Changes to an antibody Fv against a cupin domain-containing protein

The surface covered by the binder was a patch of beta strands and connecting loops on a cupin domain-containing protein from Bacillota. It offered exposed hydrophobic side chains, acidic groups and backbone atoms free to form hydrogen bonds. All structures here were modeled, so every effect on binding is a prediction and not a measurement.

Target sequence: MYGKGRAFTHCTLQPGCSIGFHLHENESETYYIYSGTGEFNDNGVISTVSAGDVTFTGAGEGHGLKNIGSEPLEFIALILYK

Starting antibody Fv: VH: QVQLVQSGAEVKKPGSSVKVSCKASGGTFSNSAVSWVRQAPGQGLEWMGWIMTVDGTTNYAQKFQGRVIITADESSNTAYMELNSLKSEDTAVYYCAKSPSFIFRLNKPPRYRFPLIWGQGTMVTVSS VL: DIVLTQTPLSLPVSLGDQASISCRSSQSLLDSDGDNQLHWYLQKPGQSPKLLIYKGSNRLSGVPDRFSGSGSGTDFTLKISRVEAEDLGVYFCSQTLNPRSVTFGAGTKLELK

In silico complex, binder last:
Amino acid sequence: MYGKGRAFTHCTLQPGCSIGFHLHENESETYYIYSGTGEFNDNGVISTVSAGDVTFTGAGEGHGLKNIGSEPLEFIALILYK
Amino acid sequence: QVQLVQSGAEVKKPGSSVKVSCKASGGTFSNSAVSWVRQAPGQGLEWMGWIMTVDGTTNYAQKFQGRVIITADESSNTAYMELNSLKSEDTAVYYCAKSPSFIFRLNKPPRYRFPLIWGQGTMVTVSS
Amino acid sequence: DIVLTQTPLSLPVSLGDQASISCRSSQSLLDSDGDNQLHWYLQKPGQSPKLLIYKGSNRLSGVPDRFSGSGSGTDFTLKISRVEAEDLGVYFCSQTLNPRSVTFGAGTKLELK
């Protein structure tokens, strides 16, 4: 990542699994959803996300993601430093 | 936690301009809408406009079209609202507010997002 | 512009009362995804507005469950099941359906009798 980030990874959440709400300090995180259906928590505001959706969480903000579908939720996570 | 910190109170003469700043402390404005909303003493909330930080697109309330300029400076994490040709009825507290980051959706327009995080407000008094 | 009409404009209560505030829109706020673009804010004296309910009925995380939003299309209601002192202030509804025209209702002042 040329010192500009720490993650560019393929992630999978099985049905009912989640990434709990957490804060990012001095970094951002982007999720690109390429299959499945998720519930995205964006600083307490809940949105449904599906294939083709891109989320962004900036430094000083928090987010979470839960698989609310019956199929695996597949996404790319990108973490960049502020 | 991101906080919006606005510039201090201002006293202005009619016909002049004011530029209020709104800095995202502990976070960023990235991929959100930044709204400006004012409240005259004892009155309700009046939306002035917003800027989409992803591309700088602005929308202004018709009442303020031609008098308001909303900008954002990504390098300083600061949004600005400039109101020109001030009148006594422009005396108000001016708030900035950040939406949640919007979600890009394939084959659907991005949904415009509601104000979530508000600044402390900036009192602007317009008097002779 | 979309006009939001709140009733009542003043709502005197005793602590522990149930409170109900109406917001009516001049046109439907239901968007093409089936979401109502209607939100509720509370402004306590001397403070900035704070979001309580988004998209008609969704409580922001951390908002007590005594607050509930209901309604669809043109008619919306905010209810408080048991008013507490911290709930006093002015409640605003707001719509974000039209990107060129965000509006607020005139406000409902929740105050002690």
């Amino acid at each position: 990542m040329y010192g500009k980030g720490r993650a560019f990874t393929h992630c999978t959440l099985q049905p009912g699994c989640s990434i709990g709400f957490h804060l990012h300090e001095n970094e951002s995180e982007t999720y690109y959803i390429y299959s499945g259906t998720g519930e995205f928590n964006d600083n307490g505001v809940i949105s449904t996300v599906s294939a083709g959706d891109v989320t962004f969480t900036g430094a000083g903000e928090g987010h979470g993601l839960k698989n609310i579908g019956s199929e695996p939720l597949e996404f790319i996570a990108l973490i960049l430093y502020k | 936690q991101v906080q919006l910190v606005q510039s201090g109170a201002e006293v202005k003469k009619p016909g002049s301009s004011v530029k209020v700043s709104c800095k995202a402390s502990g976070g960023t404005f990235s991929n959100s809408a930044v709204s400006w909303v004012r409240q005259a003493p004892g009155q309700g909330l009046e939306w002035m406009g917003w800027i989409m930080t992803v591309d700088g697109t602005t929308n202004y309330a018709q009442k303020f079209q031609g008098r308001v300029i909303i900008t954002a400076d990504e390098s300083s994490n600061t949004a600005y609202m400039e109101l020109n040709s001030l009148k006594s009825e422009d005396t108000a507290v001016y708030y900035c507010a950040k939406s949640p980051s919007f979600i890009f959706r394939l084959n659907k327009p991005p949904r415009y997002r509601f104000p979530l995080i508000w600044g402390q407000g900036t009192m602007v008094t317009v008097s002779s | 512009d979309i006009v939001l009409t709140q009733t009542p404009l003043s709502l005197p209560v005793s602590l522990g009362d149930q409170a109900s505030i109406s917001c009516r829109s001049s046109q439907s706020l239901l968007d093409s995804d089936g979401d109502n673009q209607l939100h509720w804010y509370l402004q306590k004296p001397g403070q900035s507005p704070k979001l309580l309910i988004y998209k008609g009925s969704n409580r922001l995380s951390g908002v007590p469950d005594r607050f509930s939003g209901s309604g669809s299309g043109t008619d919306f209601t905010l209810k408080i099941s048991r008013v507490e002192a911290e709930d006093l202030g002015v409640y605003f509804c707001s719509q974000t359906l039209n990107p060129r025209s965000v509006t607020f209702g005139a406000g409902t002042k929740l105050e002690l009798k």

Binder residues are labeled heavy or light and numbered sequentially along each chain, not by an antibody scheme. At the start, heavy CDR-H3 lay across the target strands, CDR-H1 touched target Phe56, and the light chain met the region around target Gly44 and Val45. Each step was built on and compared with the template, meaning the best design so far.

Step 1. Heavy isoleucine 103 was changed to tyrosine, heavy arginine 113 to tyrosine and light tyrosine 54 to glutamate. Heavy Ile103 had rested against target Val49, Asp53 and Thr55, while heavy Arg113 had no lasting partner. Light Tyr54, a framework residue, had covered target Val45 and hydrogen-bonded to the Ile46 backbone. The design ranked far lower and was discarded. It could not be placed reliably on the target; a charge beside Val45 or crowding near Val49 may have been responsible.

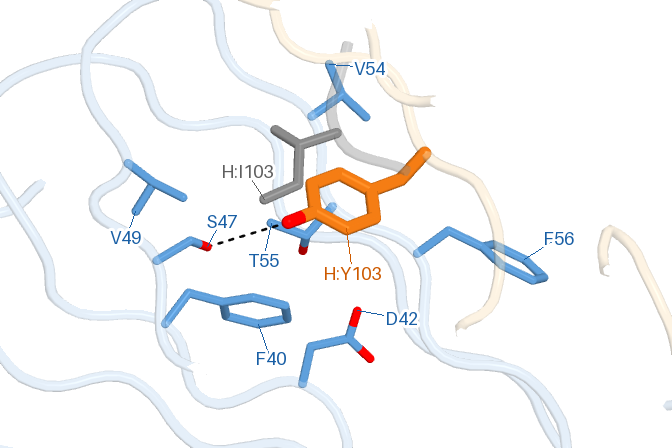
Heavy isoleucine 103 to tyrosine near target Val49, Val54 and Thr55, with the old side chain gray, the new one orange and target residues blue. The close-ups each come from a single predicted structure, whose polar contacts are dashed; the text follows the consensus of the predictions, so the two can differ.

Step 2. The changes were heavy proline 100 to valine, heavy phenylalanine 114 to glycine and light serine 61 to aspartate. Both heavy residues, in CDR-H3, had touched target Val45, and light Ser61 in CDR-L2 had shared a backbone hydrogen bond with target Gly44. Predicted affinity was about the same, and the template was kept. Heavy Val100 contacted target Asp42 and Val45, heavy Gly114 lost contact, and light Asp61 touched Gly44 without the bond. Gains elsewhere, including a hydrogen bond from heavy Arg113 to target Ser47, perhaps offset the losses.

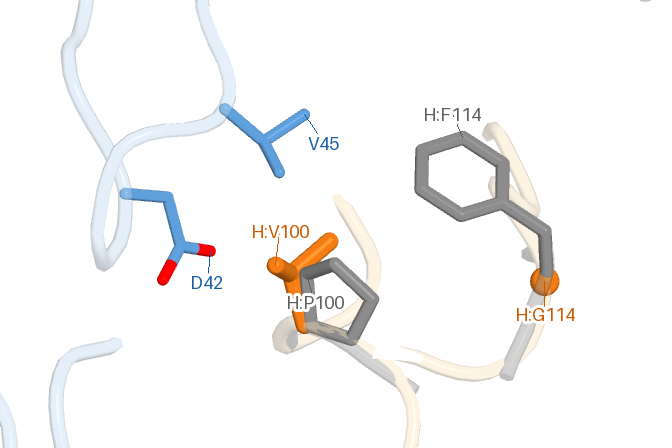
Heavy proline 100 to valine and phenylalanine 114 to glycine, beside target Asp42 and Val45.

Step 3. In CDR-H3, heavy lysine 98 went to histidine and heavy serine 101 to leucine. The lysine had formed a salt bridge with target Glu61. The serine had bonded through its backbone to target Asp42, and had both touched target Phe56 and hydrogen-bonded to its backbone. The pair was predicted to diminish binding and was dropped. No dependable complex emerged. A shorter, mostly neutral histidine would replace the salt bridge poorly, and leucine has no hydroxyl, so either change could have hurt.

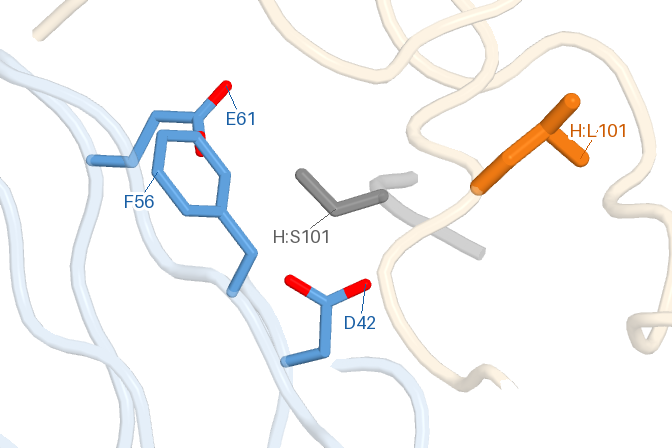
Heavy serine 101 to leucine, with target Asp42, Phe56 and Glu61.

Step 4. Heavy threonine 28 to glutamine was paired with light tyrosine 54 to leucine. The threonine, in CDR-H1, had only grazed target Gly58 and Ala59, whereas the tyrosine had engaged Val45 and Ile46. This design ranked lower than the template, and its position on the target was uncertain. Leucine is hydrophobic but cannot supply tyrosine's side-chain hydrogen bond, which may have mattered.

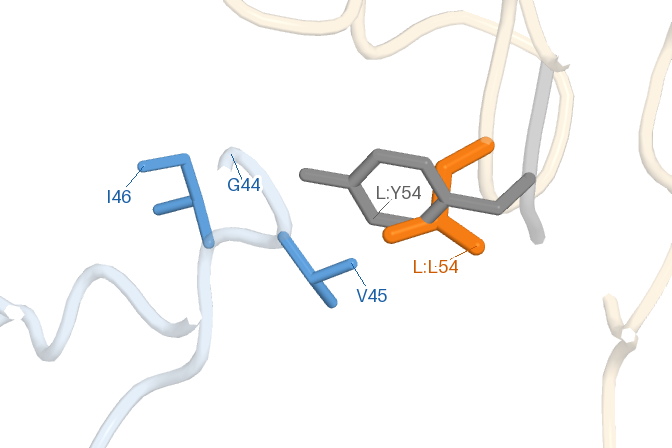
Light tyrosine 54 to leucine, near target Gly44, Val45 and Ile46.

Step 5. This step combined heavy serine 101 to leucine with light tyrosine 54 to asparagine. The serine had held target Asp42 and Phe56, and the tyrosine Val45 and Ile46. The combination was computed to be unfavorable, with no trustworthy contacts to inspect. Asparagine can form hydrogen bonds but probably lacked the ring's reach and surface, although the leucine could also explain the result.

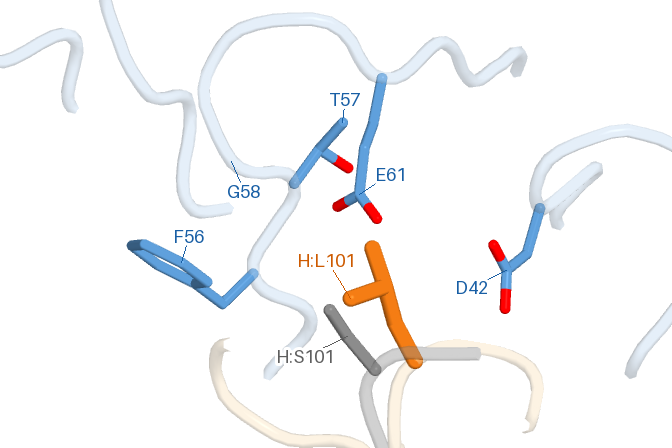
Heavy serine 101 to leucine, among target Asp42, Phe56, Thr57 and Glu61.

Step 6. Heavy threonine 28 was changed to valine and heavy arginine 113 to tyrosine. The former had brushed target Gly58 and Ala59, and the latter had no steady partner. The changes were predicted to be harmless but offered no clear gain, so they were not kept. Heavy Val28 made a backbone hydrogen bond with target Ala59 and touched Lys82, while heavy Tyr113 stayed unengaged. This tolerance suggested that the loss in step 1 came from its other two changes.

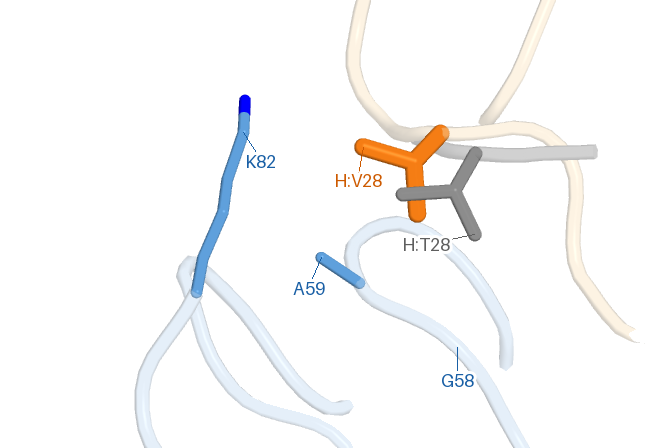
Heavy threonine 28 to valine, with target Gly58, Ala59 and Lys82.

Step 7. Two CDR-H3 neighbors were changed, heavy serine 101 to valine and heavy phenylalanine 102 to glutamate. The serine had bonded to target Asp42 and Phe56, and the phenylalanine had just reached Val54. Predicted affinity was lower, and the binding arrangement was unresolved. Valine removed the hydroxyl, and glutamate brought negative charge toward an already acidic surface; both were plausible costs.

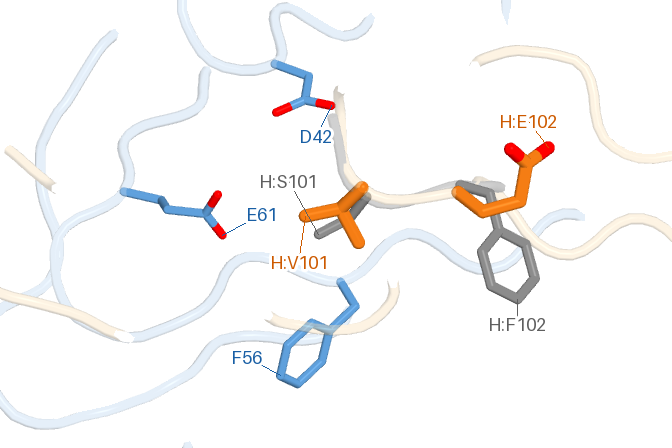
Heavy serine 101 to valine and phenylalanine 102 to glutamate, with target Asp42, Phe56 and Glu61.

Step 8. The changes were heavy serine 30 to isoleucine, heavy serine 101 to arginine and heavy leucine 106 to tyrosine. Both serines had touched target Phe56, heavy Ser101 had also bonded to Asp42, and the leucine had skimmed Gly52. The variant ranked lower and was set aside without a reliable placement. Arginine might seem suited to the nearby acids, but it was probably too large for a position so close to the target backbone.

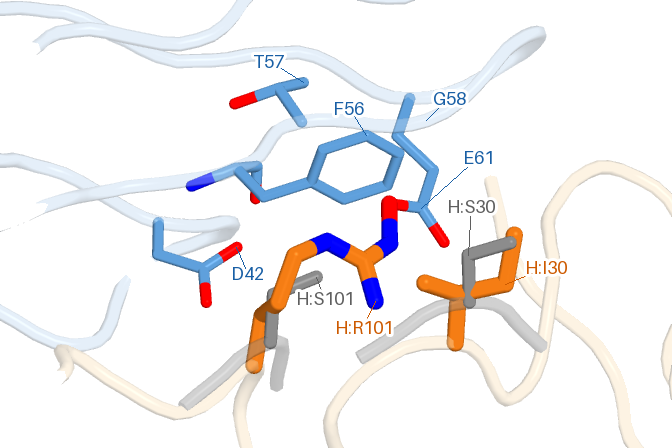
Heavy serine 101 to arginine and serine 30 to isoleucine, near target Asp42, Phe56 and Glu61.

Step 9. Heavy arginine 113 went to lysine and heavy phenylalanine 114 to tyrosine. Only the phenylalanine had made steady contact, with target Val45. These conservative changes were predicted to be harmful. The modeled complex was too uncertain to show why. Since glycine had been tolerated at heavy 114 in step 2, an awkwardly placed hydroxyl seemed likelier than a need for phenylalanine, though the lysine could not be excluded.

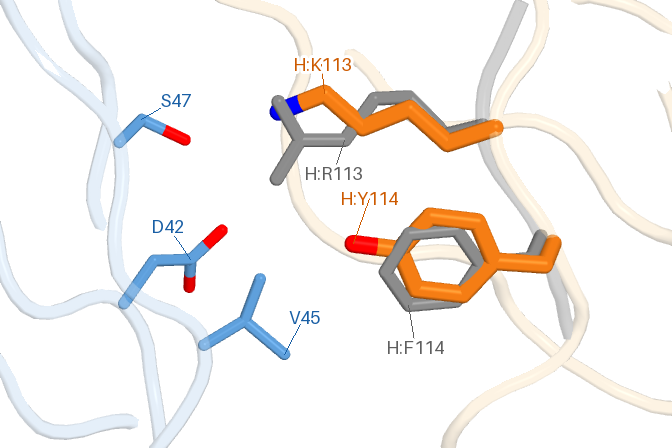
Heavy phenylalanine 114 to tyrosine and arginine 113 to lysine, with target Asp42, Val45 and Ser47.

Step 10. Heavy serine 101 to isoleucine came with heavy arginine 105 to valine. The serine had linked target Asp42 and Phe56, and the arginine had lightly touched Gly52 and Asp53. The result ranked below the template, and its contacts could not be assigned. A branched hydrophobic group likely fit the serine's polar site badly, and losing a positive charge near Asp53 may have added to the cost.

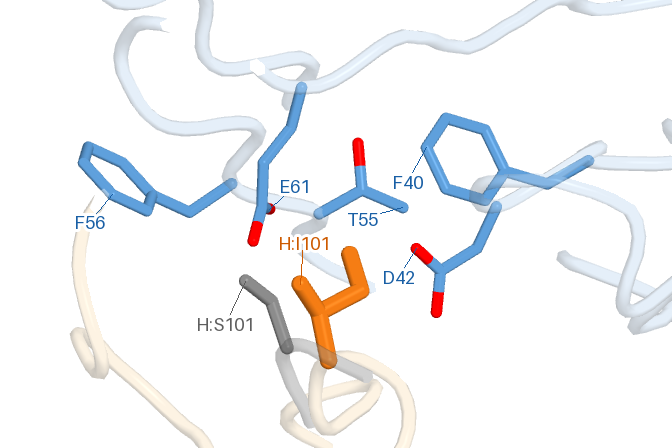
Heavy serine 101 to isoleucine, among target Phe40, Asp42, Thr55 and Phe56.

Step 11. Heavy serine 30 was changed to leucine, heavy proline 100 to tyrosine and light tyrosine 54 to glutamate. The serine had lain against target Phe56, the other two against Val45, and the light tyrosine had also bonded to Ile46. Predicted affinity was far lower, with no convincing complex. As in step 1, a large loss accompanied glutamate at light 54, although a bulky ring at heavy 100 could also have crowded Val45.

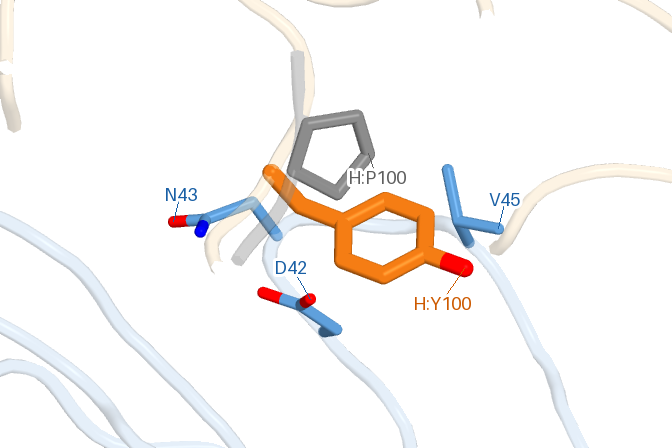
Heavy proline 100 to tyrosine, beside target Asp42, Asn43 and Val45.

Step 12. In CDR-H1, heavy serine 30 went to isoleucine and heavy serine 32 to histidine. The first had touched target Phe56, and the second had no regular contact. The pair was predicted to boost binding, and this design became the template. Heavy Ile30 stayed on Phe56, heavy His32 grazed target Glu61, and heavy Thr28 gained packing and a backbone hydrogen bond with Glu61. Heavy Gln1 left target Leu23, and backbone bonds from heavy Val2 to target Gly60 and light Ser61 to target Gly44 disappeared. Better hydrophobic cover of Phe56 or a resettled loop may have outweighed those losses.

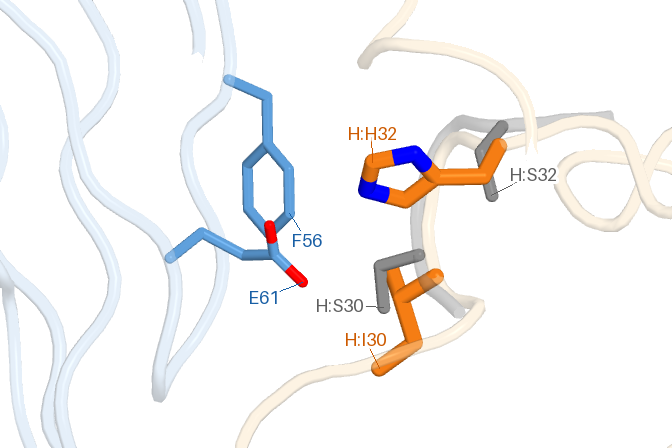
Heavy serine 30 to isoleucine and serine 32 to histidine, with target Phe56 and Glu61.

Step 13. The new template received heavy threonine 28 to proline, heavy serine 101 to arginine and light tyrosine 54 to threonine. All three old residues had made hydrogen bonds: the threonine to target Glu61, the serine to Asp42 and Phe56, and the tyrosine to Ile46. The set was computed to be strongly unfavorable, and no clear binding mode remained. Proline lacks a backbone NH and threonine lacks tyrosine's reach, so several attachments may have failed together.

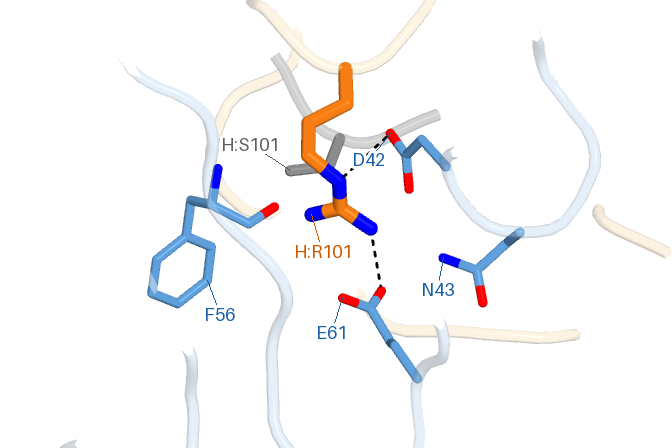
Heavy serine 101 to arginine, with target Asp42, Asn43, Phe56 and Glu61.

Step 14. Heavy glycine 26 to tyrosine, in CDR-H1, was paired with heavy leucine 116 to histidine, in CDR-H3. The glycine had been in faint contact with target Gly60, and the leucine had leaned on Val45. The design ranked higher and replaced the template. Heavy Tyr26 still only brushed Gly60, while heavy His116 kept Val45 and added Asn43. A polar ring may suit this boundary between hydrophobic and polar surface, but neither change was tested alone.

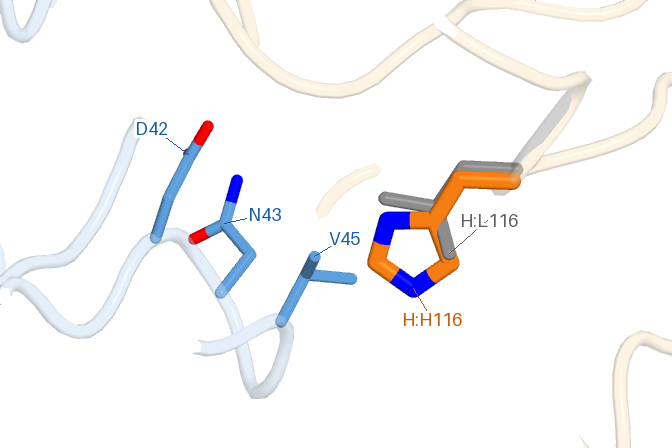
Heavy leucine 116 to histidine, near target Asp42, Asn43 and Val45.

Step 15. Heavy tyrosine 26 was returned to glycine, and heavy serine 101 was changed to arginine. The tyrosine had scarcely touched target Gly60, while the serine had hydrogen-bonded to Asp42 and the Phe56 backbone. The changes were predicted to diminish binding sharply and were rejected. The Fv had no well-defined placement. Earlier templates had docked with glycine at heavy 26, which made the arginine the likelier cause.

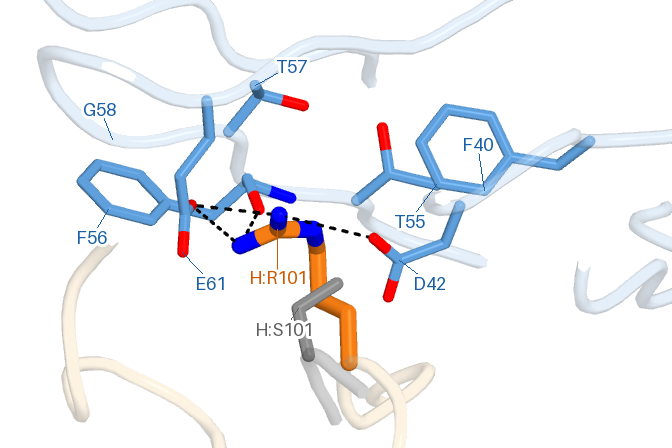
Heavy serine 101 to arginine, among target Phe40, Asp42, Thr55, Phe56 and Glu61.

Step 16. The changes were heavy phenylalanine 104 to glutamine, heavy leucine 106 to arginine and light leucine 97 to tyrosine. Heavy Phe104 had paired backbone to backbone with target Val54, heavy Leu106 had grazed Gly52, and light Leu97 in CDR-L3 had no stable contact. Predicted affinity was higher, and all three entered the template. Heavy Gln104 kept the backbone bond, heavy Arg106 skimmed target Ala51, Gly52 and Asp53, and light Tyr97 remained unengaged. Heavy Arg105 gained a hydrogen bond to the target Thr48 backbone. A more polar, more positive loop may have sat better beside Asp53.

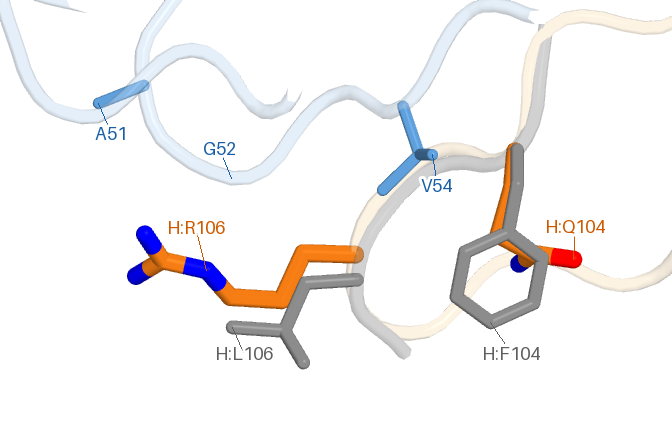
Heavy phenylalanine 104 to glutamine and leucine 106 to arginine, with target Ala51, Gly52 and Val54.

Step 17. Heavy isoleucine 103 went to methionine and heavy arginine 106 to isoleucine. The old isoleucine had pressed against target Val49 and Asp53, and the arginine had lain loosely along Ala51 to Asp53. The design ranked far lower and was not kept. Heavy Met103 retained the same partners and heavy Ile106 settled on Gly52, but the unchanged heavy Arg105 lost its bond to target Thr48 and its packing and salt bridge with Asp53. The damage therefore seemed indirect, arising from a disturbed neighbor.

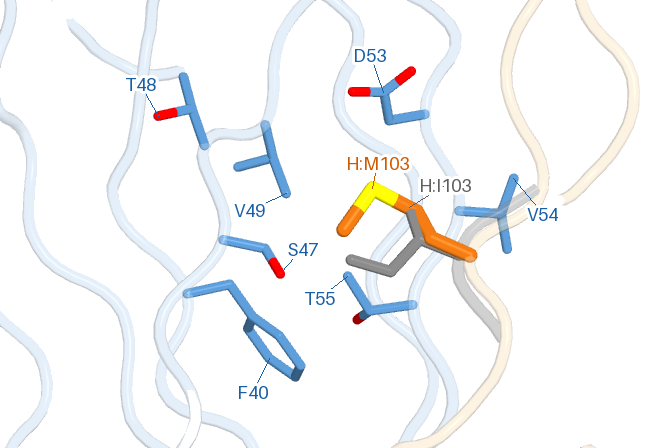
Heavy isoleucine 103 to methionine, near target Thr48, Val49, Asp53 and Thr55.

The best design overall came from step 16. It carried heavy Tyr26, Ile30, His32, Gln104, Arg106 and His116, together with light Tyr97. It ranked far higher than the starting Fv, and its interface was predicted with moderate confidence.

Final design: VH: QVQLVQSGAEVKKPGSSVKVSCKASYGTFINHAVSWVRQAPGQGLEWMGWIMTVDGTTNYAQKFQGRVIITADESSNTAYMELNSLKSEDTAVYYCAKSPSFIQRRNKPPRYRFPHIWGQGTMVTVSS VL: DIVLTQTPLSLPVSLGDQASISCRSSQSLLDSDGDNQLHWYLQKPGQSPKLLIYKGSNRLSGVPDRFSGSGSGTDFTLKISRVEAEDLGVYFCSQTYNPRSVTFGAGTKLELK

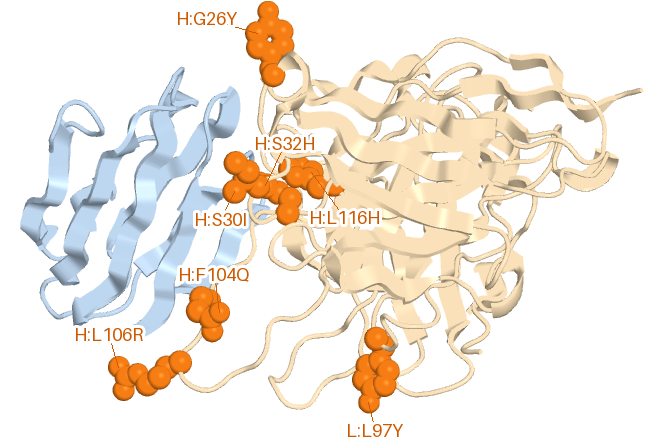
The whole final complex, with the target pale blue, the binder pale orange and side chains that differ from the start as orange spheres.

The predictions favored a binder whose CDR-H3 hydrogen-bonded to the target strands. Central to this was a small polar residue, heavy Ser101, at target Asp42 and Phe56. Farther along, heavy Ile103 covered target Val49, and heavy 104 bonded to Val54 through its backbone as either phenylalanine or glutamine. Positive side chains met the acids, heavy Lys98 at target Glu61 and heavy Arg105 at Asp53. Around target Val45, the preferred residues included rings with polar groups, light Tyr54 and heavy His116, while hydrophobic heavy Ile30 lay on target Phe56.

The predictions argued against larger residues at heavy 101, against replacing light Tyr54, particularly with glutamate, and against loop changes that pulled heavy Arg105 off the target. Heavy 28, 100, 113 and 114 accepted some substitutions without a predicted gain. Because every step combined changes, these preferences remained inferences, best supported at heavy 101 and light 54, where every design with a replacement ranked lower.